Q: One aromatic residue stands out on this face of the target, the DUF4364 domain-containing protein: a tyrosine touched by several binder side chains at once. Here are the two chains, each numbered from its first residue.
Target: MQAQLKDKNDIKIFILYLMRHVGRPLDFVSINDIVVQDGYVGYFDFVECFAELLEAGNIEEMAGEGKEGDEIYRVTEQGAYVVDTLDSRIINNIKEKSLKSALRLLSFKERGAKVKFDFCTLKNGRFEADCVISEKDEEIMHVTLTLESANQLEKIRHNFYDKPEVVYRGILAVLTGEVNYLID
Starting binder: SHRLEVLAIVLRGIQKYKDENEKIAKEAPKDSYVYKKAKFRIRENEDLLKYFQAKYDEQEKIDKANQ

Modelled complex:
């Protein structure tokens, strides 16, 4: 999972693959996030390859509906042909995992989710941690945990801020019974 | 020119990513991993802005020389 793609052509195919299969136009920051989040592509390589894809006409900017708005980008028909022809150069496991991660992240961002983590020290060195996710000022998740260890508190804090969408979905999966291995 | 337009697009994208990380750095706990990651990202964006701005300036000179 930490192995980076080294060939610029493979990096370009990976960018096109994610953008094409997400199924909607995206802004620059969102494209960067989905391409680099899993560690297969570095940010410098992403920006260079993105520029080259634009120059070649494989990606294009879509102006808003004639109003000042976010600059968004899509894969052109030419770019779609390239990736549909050449996506077998990327290992299926990488493609499947990266697309799932991309859709998770984009769904989370699209809902306007905000993340808040607080803690306090309790008696005898225990900690109480609050993990909150809100959408447009409405809380959708509030988890309170009593923790015995500062190490555990810091690990939870870092992971919650780093991957809040994974945390949210994991809790839902356990609570809805979609993950049963812990129960047995 | 087309190349100059592409470079301008890329510069705007890098700047937006830098701005996003500046917001994160303002809001994150100062000794958190999130804060340190955001500060590192800001430096990366500064380096990339220099790199692509130099390319833009060079291309702009080429375009003017060909007028």
């Amino acid at each position: 999972m930490q192995a980076q793609l080294k060939d610029k052509n493979d990096i370009k195919i990976f960018i096109l693959y994610l953008m094409r299969h997400v199924g909607r136009p995206l802004d620059f920051v969102s494209i960067n996030d989905i391409v680099v989040q899993d560690g297969y592509v570095g940010y410098f390589d992403f920006v260079e390859c993105f520029a080259e894809l634009l120059e070649a006409g494989n990606i294009e900017e879509m102006a808003g509906e004639g109003k000042e708005g976010d600059e968004i980008y899509r894969v052109t028909e030419q770019g779609a042909y390239v990736v549909d022809t050449l996506d077998s150069r990327i290992i299926n496991n990488i493609k499947e995992k990266s697309l799932k991660s991309a859709l998770r992240l984009l769904s989370f961002k699209e809902r306007g989710a905000k993340v808040k983590f607080d803690f306090c020290t309790l008696k005898n060195g225990r900690f109480e941690a609050d993990c909150v996710i809100s959408e447009k000022d409405e809380e959708i998740m509030h988890v309170t945990l009593t923790l015995e260890s500062a190490n555990q508190l810091e690990k939870i804090r870092h992971n919650f801020y780093d991957k809040p969408e994974v945390v949210y979905r994991g809790i839902l999966a356990v609570l809805t019974g979609e993950v049963n291995y812990l129960i047995d | 020119s087309h190349r100059l337009e592409v470079l301008a697009i890329v510069l705007r994208g890098i700047q937006k990513y830098k701005d996003e990380n500046e917001k994160i750095a303002k809001e994150a706990p100062k000794d958190s991993y999130v804060y340190k990651k955001a500060k590192f990202r800001i430096r990366e964006n500064e380096d990339l802005l220099k790199y692509f701005q130099a390319k833009y300036d060079e291309q702009e000179k080429i375009d003017k020389a060909n007028q």
Which tyrosine is it, and what surrounds it?

A: It is the target's Y43. In the starting design, the binder's Y17, E44, N45 and L48 all contact it. Two binder helices cover the site. The first lays V6, V10 and I14 along the target's A51, L54, E55 and V47, with I9 reaching E61 and Y73. The second places L48 and F52 near F44, V47 and E48. Around this greasy strip the target is acidic: E55, E61 and E71 pair with the binder's R3, R12 and K16. All of this, structures and effects alike, is what a structure prediction model expects, and real binding may differ. The starting design is the first incumbent.

Q: Begin beside that tyrosine. N45, on the second helix, becomes alanine. Is N45A likely to gain or lose affinity for the target?

A: Likely neither; the predicted affinity about holds, and the incumbent stays. N45 packs against the target's Y43 and hydrogen-bonds to it, while A45 hardly reaches it. The inference is that this polar contact adds little, perhaps because other binder residues still cover Y43.

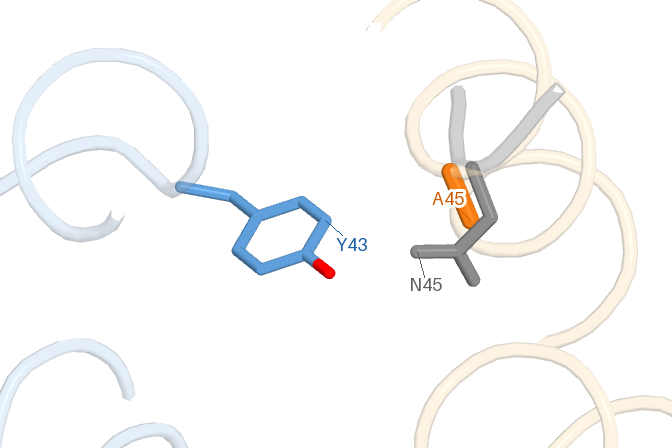
N45A in close-up beside the target's Y43, with the old side chain gray, the new one orange and the target's residues blue. The close-ups each come from a single predicted structure, whose polar contacts are dashed; the text follows the consensus of the predictions, so the two can differ.

Q: Next, the first helix. V6 becomes arginine. True or false: with V6R, the binder no longer binds the target as well as the incumbent?

A: True, by a wide margin, in the prediction; the incumbent stays. V6 packs on the target's A51, L54 and E55. With R6 the model finds no placement it trusts, so there are no new contacts to read. A long charged side chain probably suits this largely greasy spot poorly, even with E55 nearby.

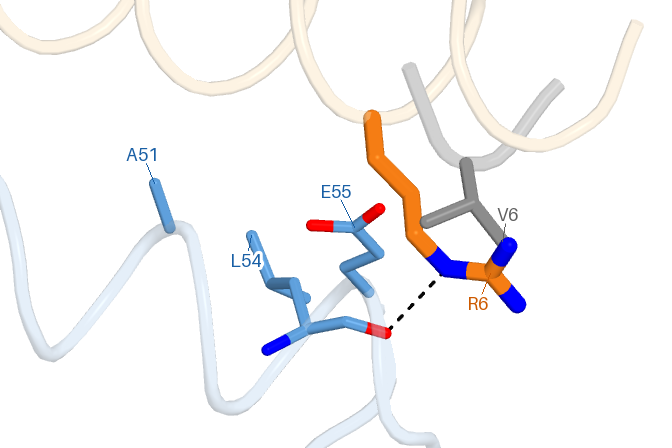
V6R in close-up, with the target's A51, L54 and E55.

Q: One turn further along the same helix, V10 becomes phenylalanine, which is still greasy but much larger. Tighter, looser or same binding for V10F?

A: Much looser, by prediction, and the incumbent is kept. V10 packs on the target's small A51. With F10 the binder's placement becomes uncertain. The likely problem is size, since the mutation keeps the greasy character and adds a bulky ring.

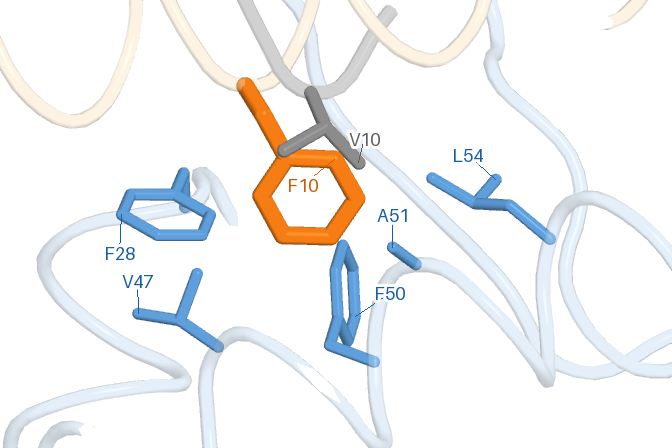
V10F in close-up, with the target's F28, V47, F50, A51 and L54.

Q: Now a double mutation, K16E/V34M. K16 is on the first helix near the target's E71, and V34 is on the second helix against Y161. How does the pair alter the interaction?

A: It is predicted to leave the interaction essentially unaltered, so the incumbent stands. K16 forms a salt bridge with E71, whereas E16 sets a like charge near it. M34 still packs on Y161. The binder's R12 also gains packing on E71 and a hydrogen bond to Y73, which may offset the lost bridge, though the pair can't be separated.

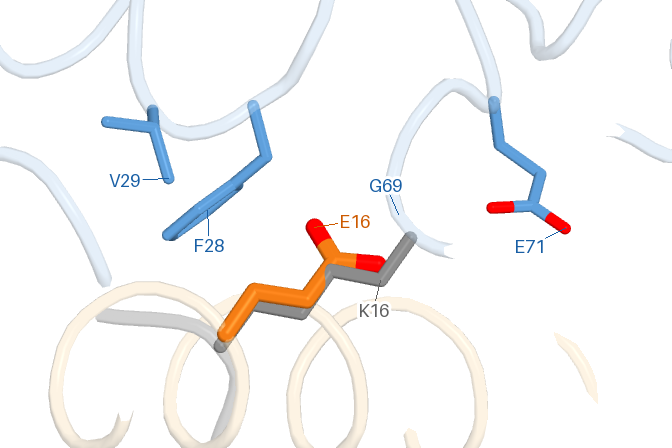
K16E in close-up, with the target's F28, V29, G69 and E71.

Q: R12, also on the first helix, bridges two target acids, E61 and E71. It becomes lysine. Is the binding higher or lower after R12K?

A: Neither; it is predicted to be essentially the same, and the incumbent remains. K12 keeps its salt bridge with E71 but loses the one with E61, and the neighboring K16 loses its own bridge to E71. Keeping a positive charge here is probably enough, and the exact number of bridges seems to matter little.

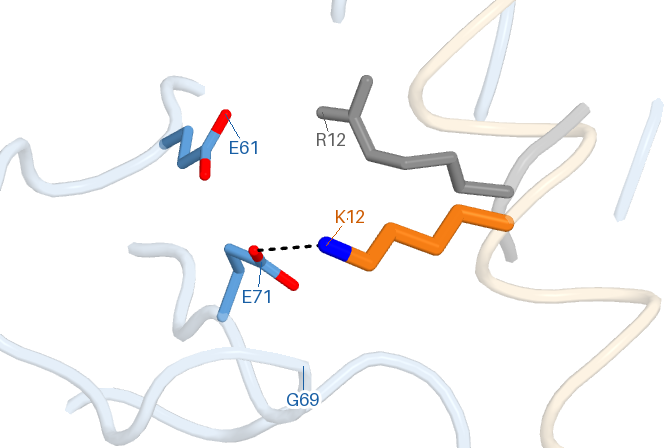
R12K in close-up, with the target's E61, G69 and E71.

Q: I14 sits on the first helix against the target's V47. It becomes leucine. Is I14L likely to gain or lose affinity?

A: Likely neither; affinity is expected to hold, with no change of incumbent. Both side chains pack on V47. Isoleucine and leucine are equally greasy and nearly equal in size, so a near tie is unsurprising.

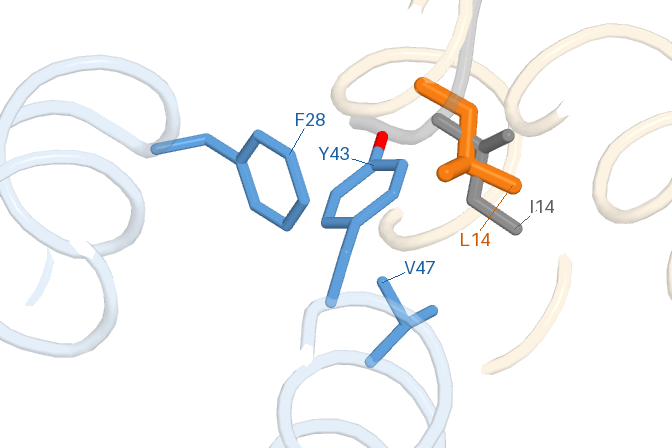
I14L in close-up, with the target's F28, Y43 and V47.

Q: Another pair, V10D/Y33H. V10 faces the target's A51, and Y33, on the second helix, packs on H158. True or false: the binder no longer binds as well as the incumbent?

A: True; the predicted loss is large, and the incumbent stays. Neither D10 nor H33 has a contact to read, because the model can't place this design with confidence. A charge facing A51 is a plausible cause, but the histidine changes at the same time, so the blame can't be assigned.

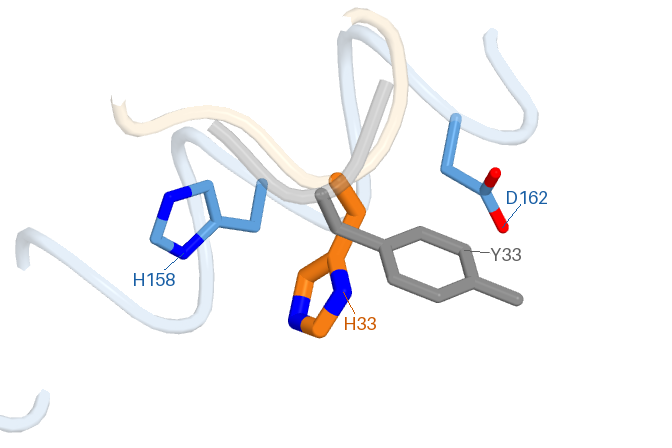
Y33H in close-up, with the target's H158 and D162.

Q: R41, on the second helix, lies at the fringe of Y43. It becomes aspartate, reversing its charge. What is the verdict on R41D: tighter, looser or same?

A: About the same, by prediction, so the incumbent is unchanged. R41 makes only slight contact with the target's Y43, and D41 has no lasting contact at all. A side chain that does so little at the interface can probably change charge at little cost.

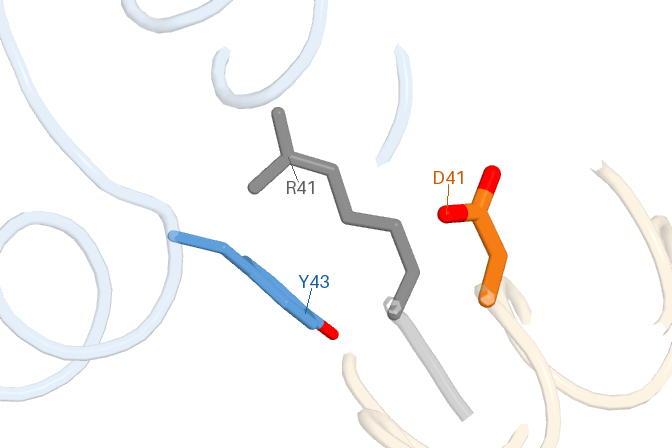
R41D in close-up, with the target's Y43.

Q: K16F/Y51W puts large aromatics at two places: K16, which bridges the target's E71, and Y51, on the second helix, which hydrogen-bonds to E48. How does the pair alter the interaction?

A: The interaction is predicted to be greatly diminished, and the incumbent stays. Both old contacts are polar links to target acids, which neither F16 nor W51 can replace with a charge. The model reaches no reliable placement, so it doesn't show which mutation does the harm.

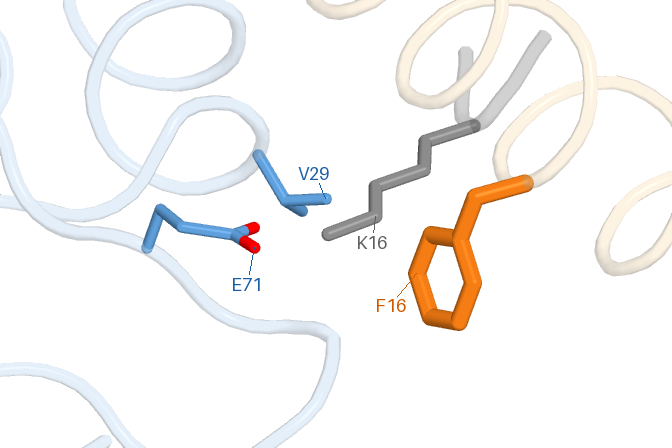
K16F in close-up, with the target's V29 and E71.

Q: E44L/Y51L makes two second-helix positions greasy. E44 packs on the target's Y43, and Y51 hydrogen-bonds to E48. Is binding higher or lower?

A: Much lower, by prediction; the incumbent holds. L44 still packs on Y43. L51 turns to F44 and gives up the hydrogen bond to E48, and the binder's F52 also loses its packing on E48. Weaker contact with that acid may contribute, but the listed changes look small for so large a drop, and the two mutations can't be told apart.

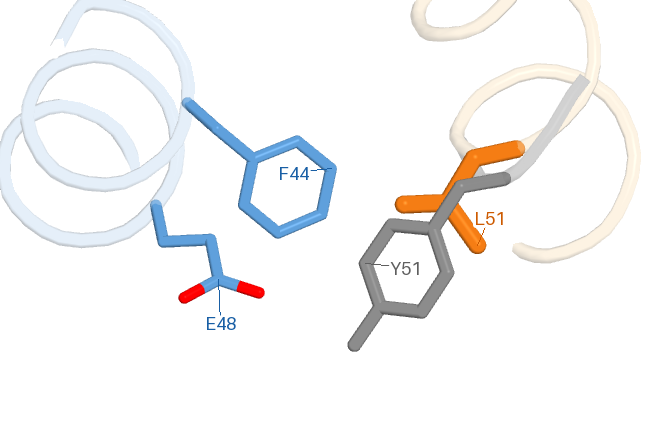
Y51L in close-up, with the target's F44 and E48.

Q: Y51 again, this time alone and changed to lysine. Is Y51K likely to gain or lose affinity?

A: Likely to gain affinity, so this design becomes the new incumbent. The hydrogen bond from Y51 to the target's E48 gives way to a salt bridge from K51. The inference is that a charged side chain suits this position better than tyrosine's ring.

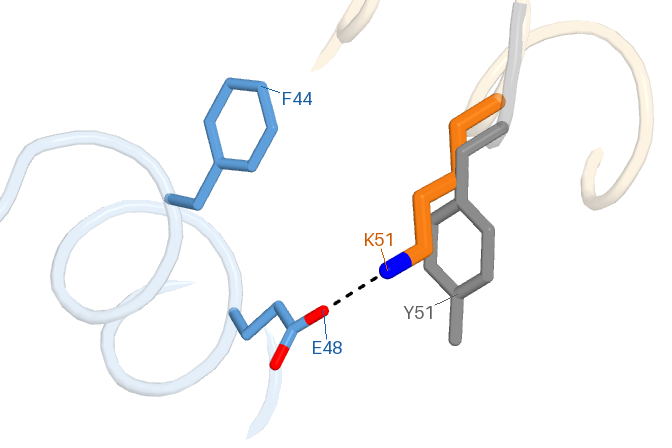
Y51K in close-up, with the target's F44 and E48.

Q: With K51 in place, D47 on the second helix becomes glutamate. It lies near the target's F44. True or false: with D47E, the binder no longer binds as well as the incumbent?

A: False; it is predicted to bind better, and it becomes the incumbent. D47 scarcely meets F44, while E47 packs on it. The charge is the same and the side chain is one carbon longer, so added reach is the likely reason.

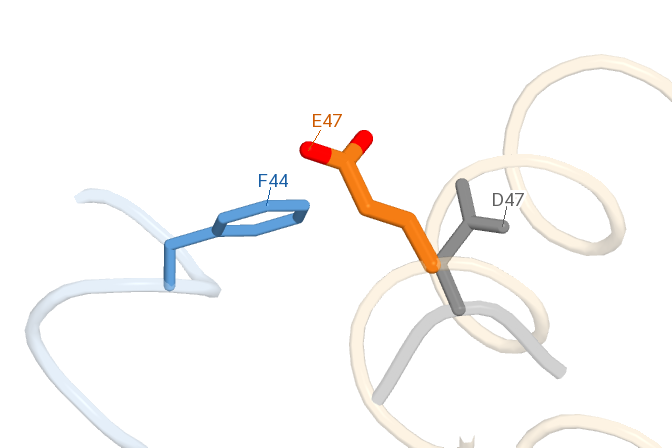
D47E in close-up, with the target's F44.

Q: K51 now becomes arginine, the other long, positively charged choice. Tighter, looser or same for K51R?

A: The same, or close to it, in the prediction, and K51 stays in the incumbent. K51 bridges the target's E48, whereas R51 packs on F44 instead. Contact with the ring may make up for the lost salt bridge.

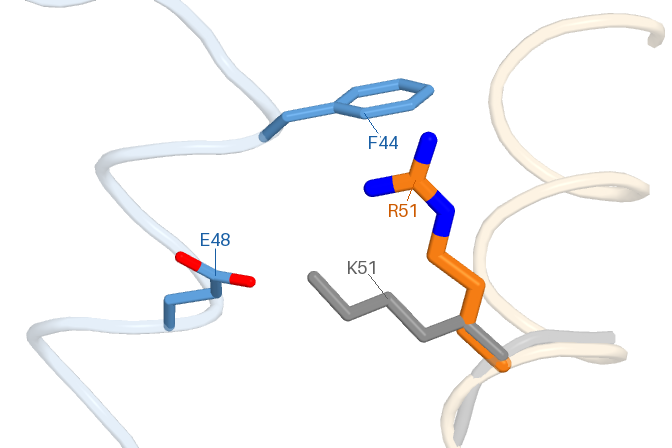
K51R in close-up, with the target's F44 and E48.

Q: G13A/K37R touches both helices. G13, on the first, lies close to the target's F28, and K37, on the second, bridges D162. How does the pair alter the interaction?

A: The interaction is predicted to be enhanced, and both mutations are carried forward. A13 packs on F28, which G13 hardly touches, and R37 keeps the salt bridge with D162. The binder's F52 gains A51, while I9 loses L54 and E20 loses V29. The new methyl group on F28 is a reasonable candidate for the gain, but the pair isn't separated.

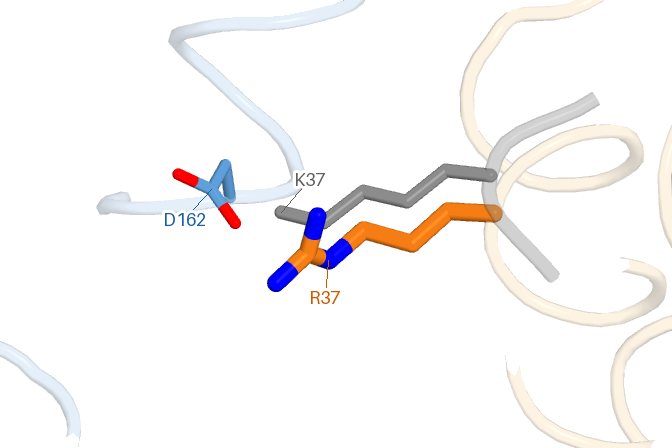
K37R in close-up, with the target's D162.

Q: I9, on the first helix, packs on the target's E61 and Y73. It becomes proline. Is binding higher or lower after I9P?

A: Much lower, by prediction, so the incumbent stays. P9 makes only faint contact with E61, E71 and Y73, and the whole binder shifts. H2 loses its packing on E55, and R12 its bridge to E61. Proline disrupts helices, which probably explains why the damage spreads beyond one side chain.

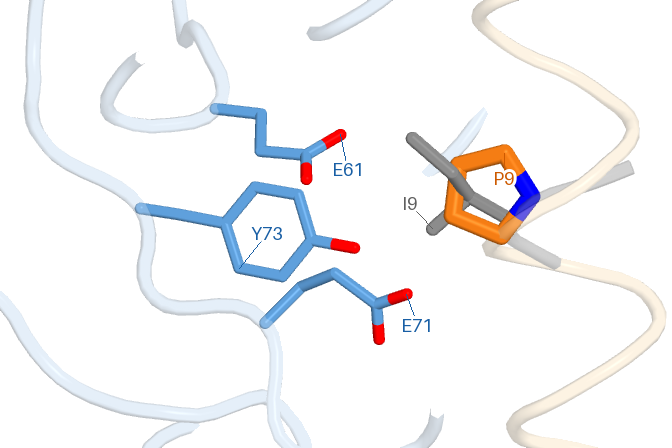
I9P in close-up, the old binder laid onto the new pose, with the target's E61, E71 and Y73.

Q: E20R/K51E swaps charges on both helices. E20 lies near the target's V29, and K51 bridges E48. Is the pair likely to gain or lose affinity?

A: Likely neither; affinity is expected to hold, and the incumbent remains. R20 packs on V29, but E51 has no steady contact, so the bridge to E48 is gone. K16 also loses its bridge to D70. The gain at 20 may balance the losses, though the pair leaves that open.

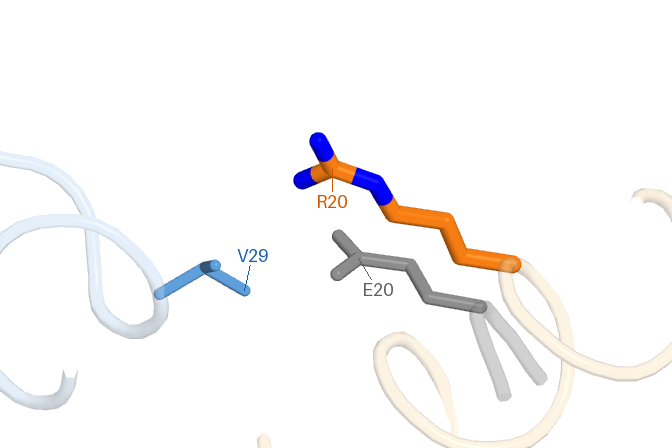
E20R in close-up, with the target's V29.

Q: K51R returns, now alongside A13, R37 and E47. True or false: the binder no longer binds as well as the incumbent?

A: False; it is predicted to bind about as well, though no better, so K51 is kept. As before, the salt bridge with the target's E48 is exchanged for packing on F44. R12 also loses its bridge to E71, again without a clear predicted cost.

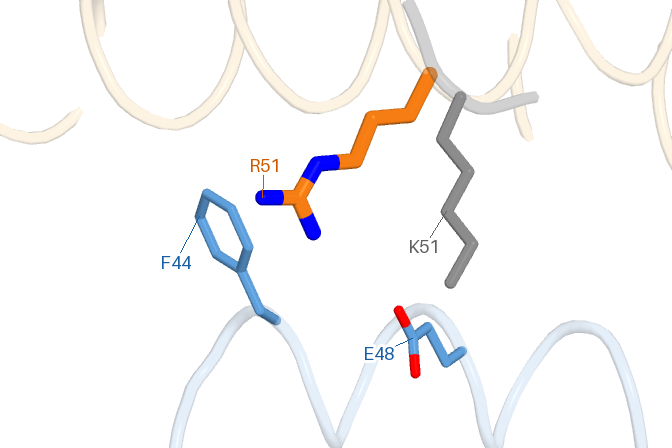
K51R in close-up in the later incumbent, with the target's F44 and E48.

Q: R3, near the start of the first helix, packs on the target's E55 and bridges it. It becomes methionine. What is the verdict on R3M?

A: Same binding, more or less, in the prediction, and the incumbent stands. M3 still packs on E55 but can't form the salt bridge, and I9 gains packing on L54. The charge at position 3 appears dispensable.

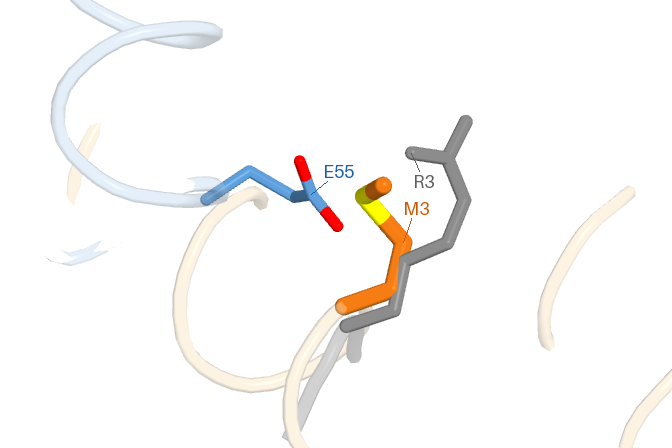
R3M in close-up, with the target's E55.

Q: Which design is best overall, then?

A: The incumbent carrying G13A, K37R, D47E and Y51K, which is predicted to bind far better than the starting design.
Final binder: SHRLEVLAIVLRAIQKYKDENEKIAKEAPKDSYVYKRAKFRIRENEELLKKFQAKYDEQEKIDKANQ

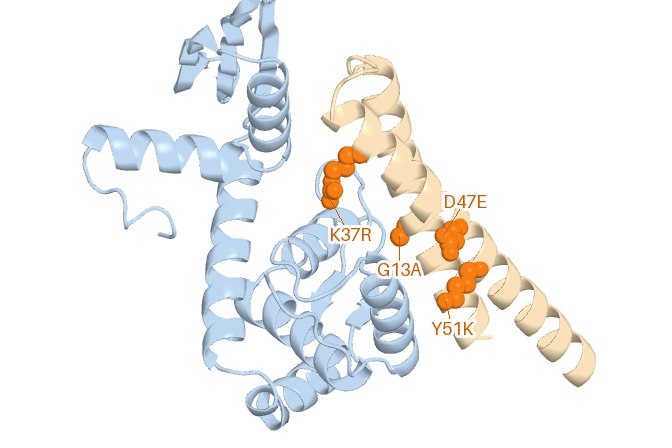
The whole final complex, with the target pale blue, the binder pale orange and the side chains that differ from the start shown as orange spheres.

Q: What does this target want from a binder?

A: The predictions favor a compact, greasy face on the first helix. Position 6 needs a small greasy side chain against L54 and E55, not arginine. Position 10 needs something small against A51: phenylalanine fails alone, and aspartate fails in a pair. Position 9 should stay helix-friendly, so proline is one to avoid. Position 14 accepts isoleucine or leucine against V47. Alanine at 13 looks useful against F28, though it is only tested together with K37R.

On the second helix, L48 and F52 cover Y43, F44, V47 and E48. They are never varied, so their importance rests on contacts alone. Glutamate at 47 is favored over aspartate for reaching F44. At 51, lysine beats tyrosine and arginine matches lysine; glutamate holds up too, but only alongside E20R, so the bridge to E48 can't be the whole story. Leucine and tryptophan at 51 appear only in pairs that do badly, which is a reason for caution, not proof.

The acidic rim welcomes positive charge but seldom depends on any single bridge. Lysine replaces arginine at 12, methionine replaces arginine at 3, and even glutamate is tolerated at 16 when paired with V34M. The predictions therefore favor protecting the greasy center first, then extending side chains toward F44 and F28, and treating individual salt bridges at the edge as adjustable.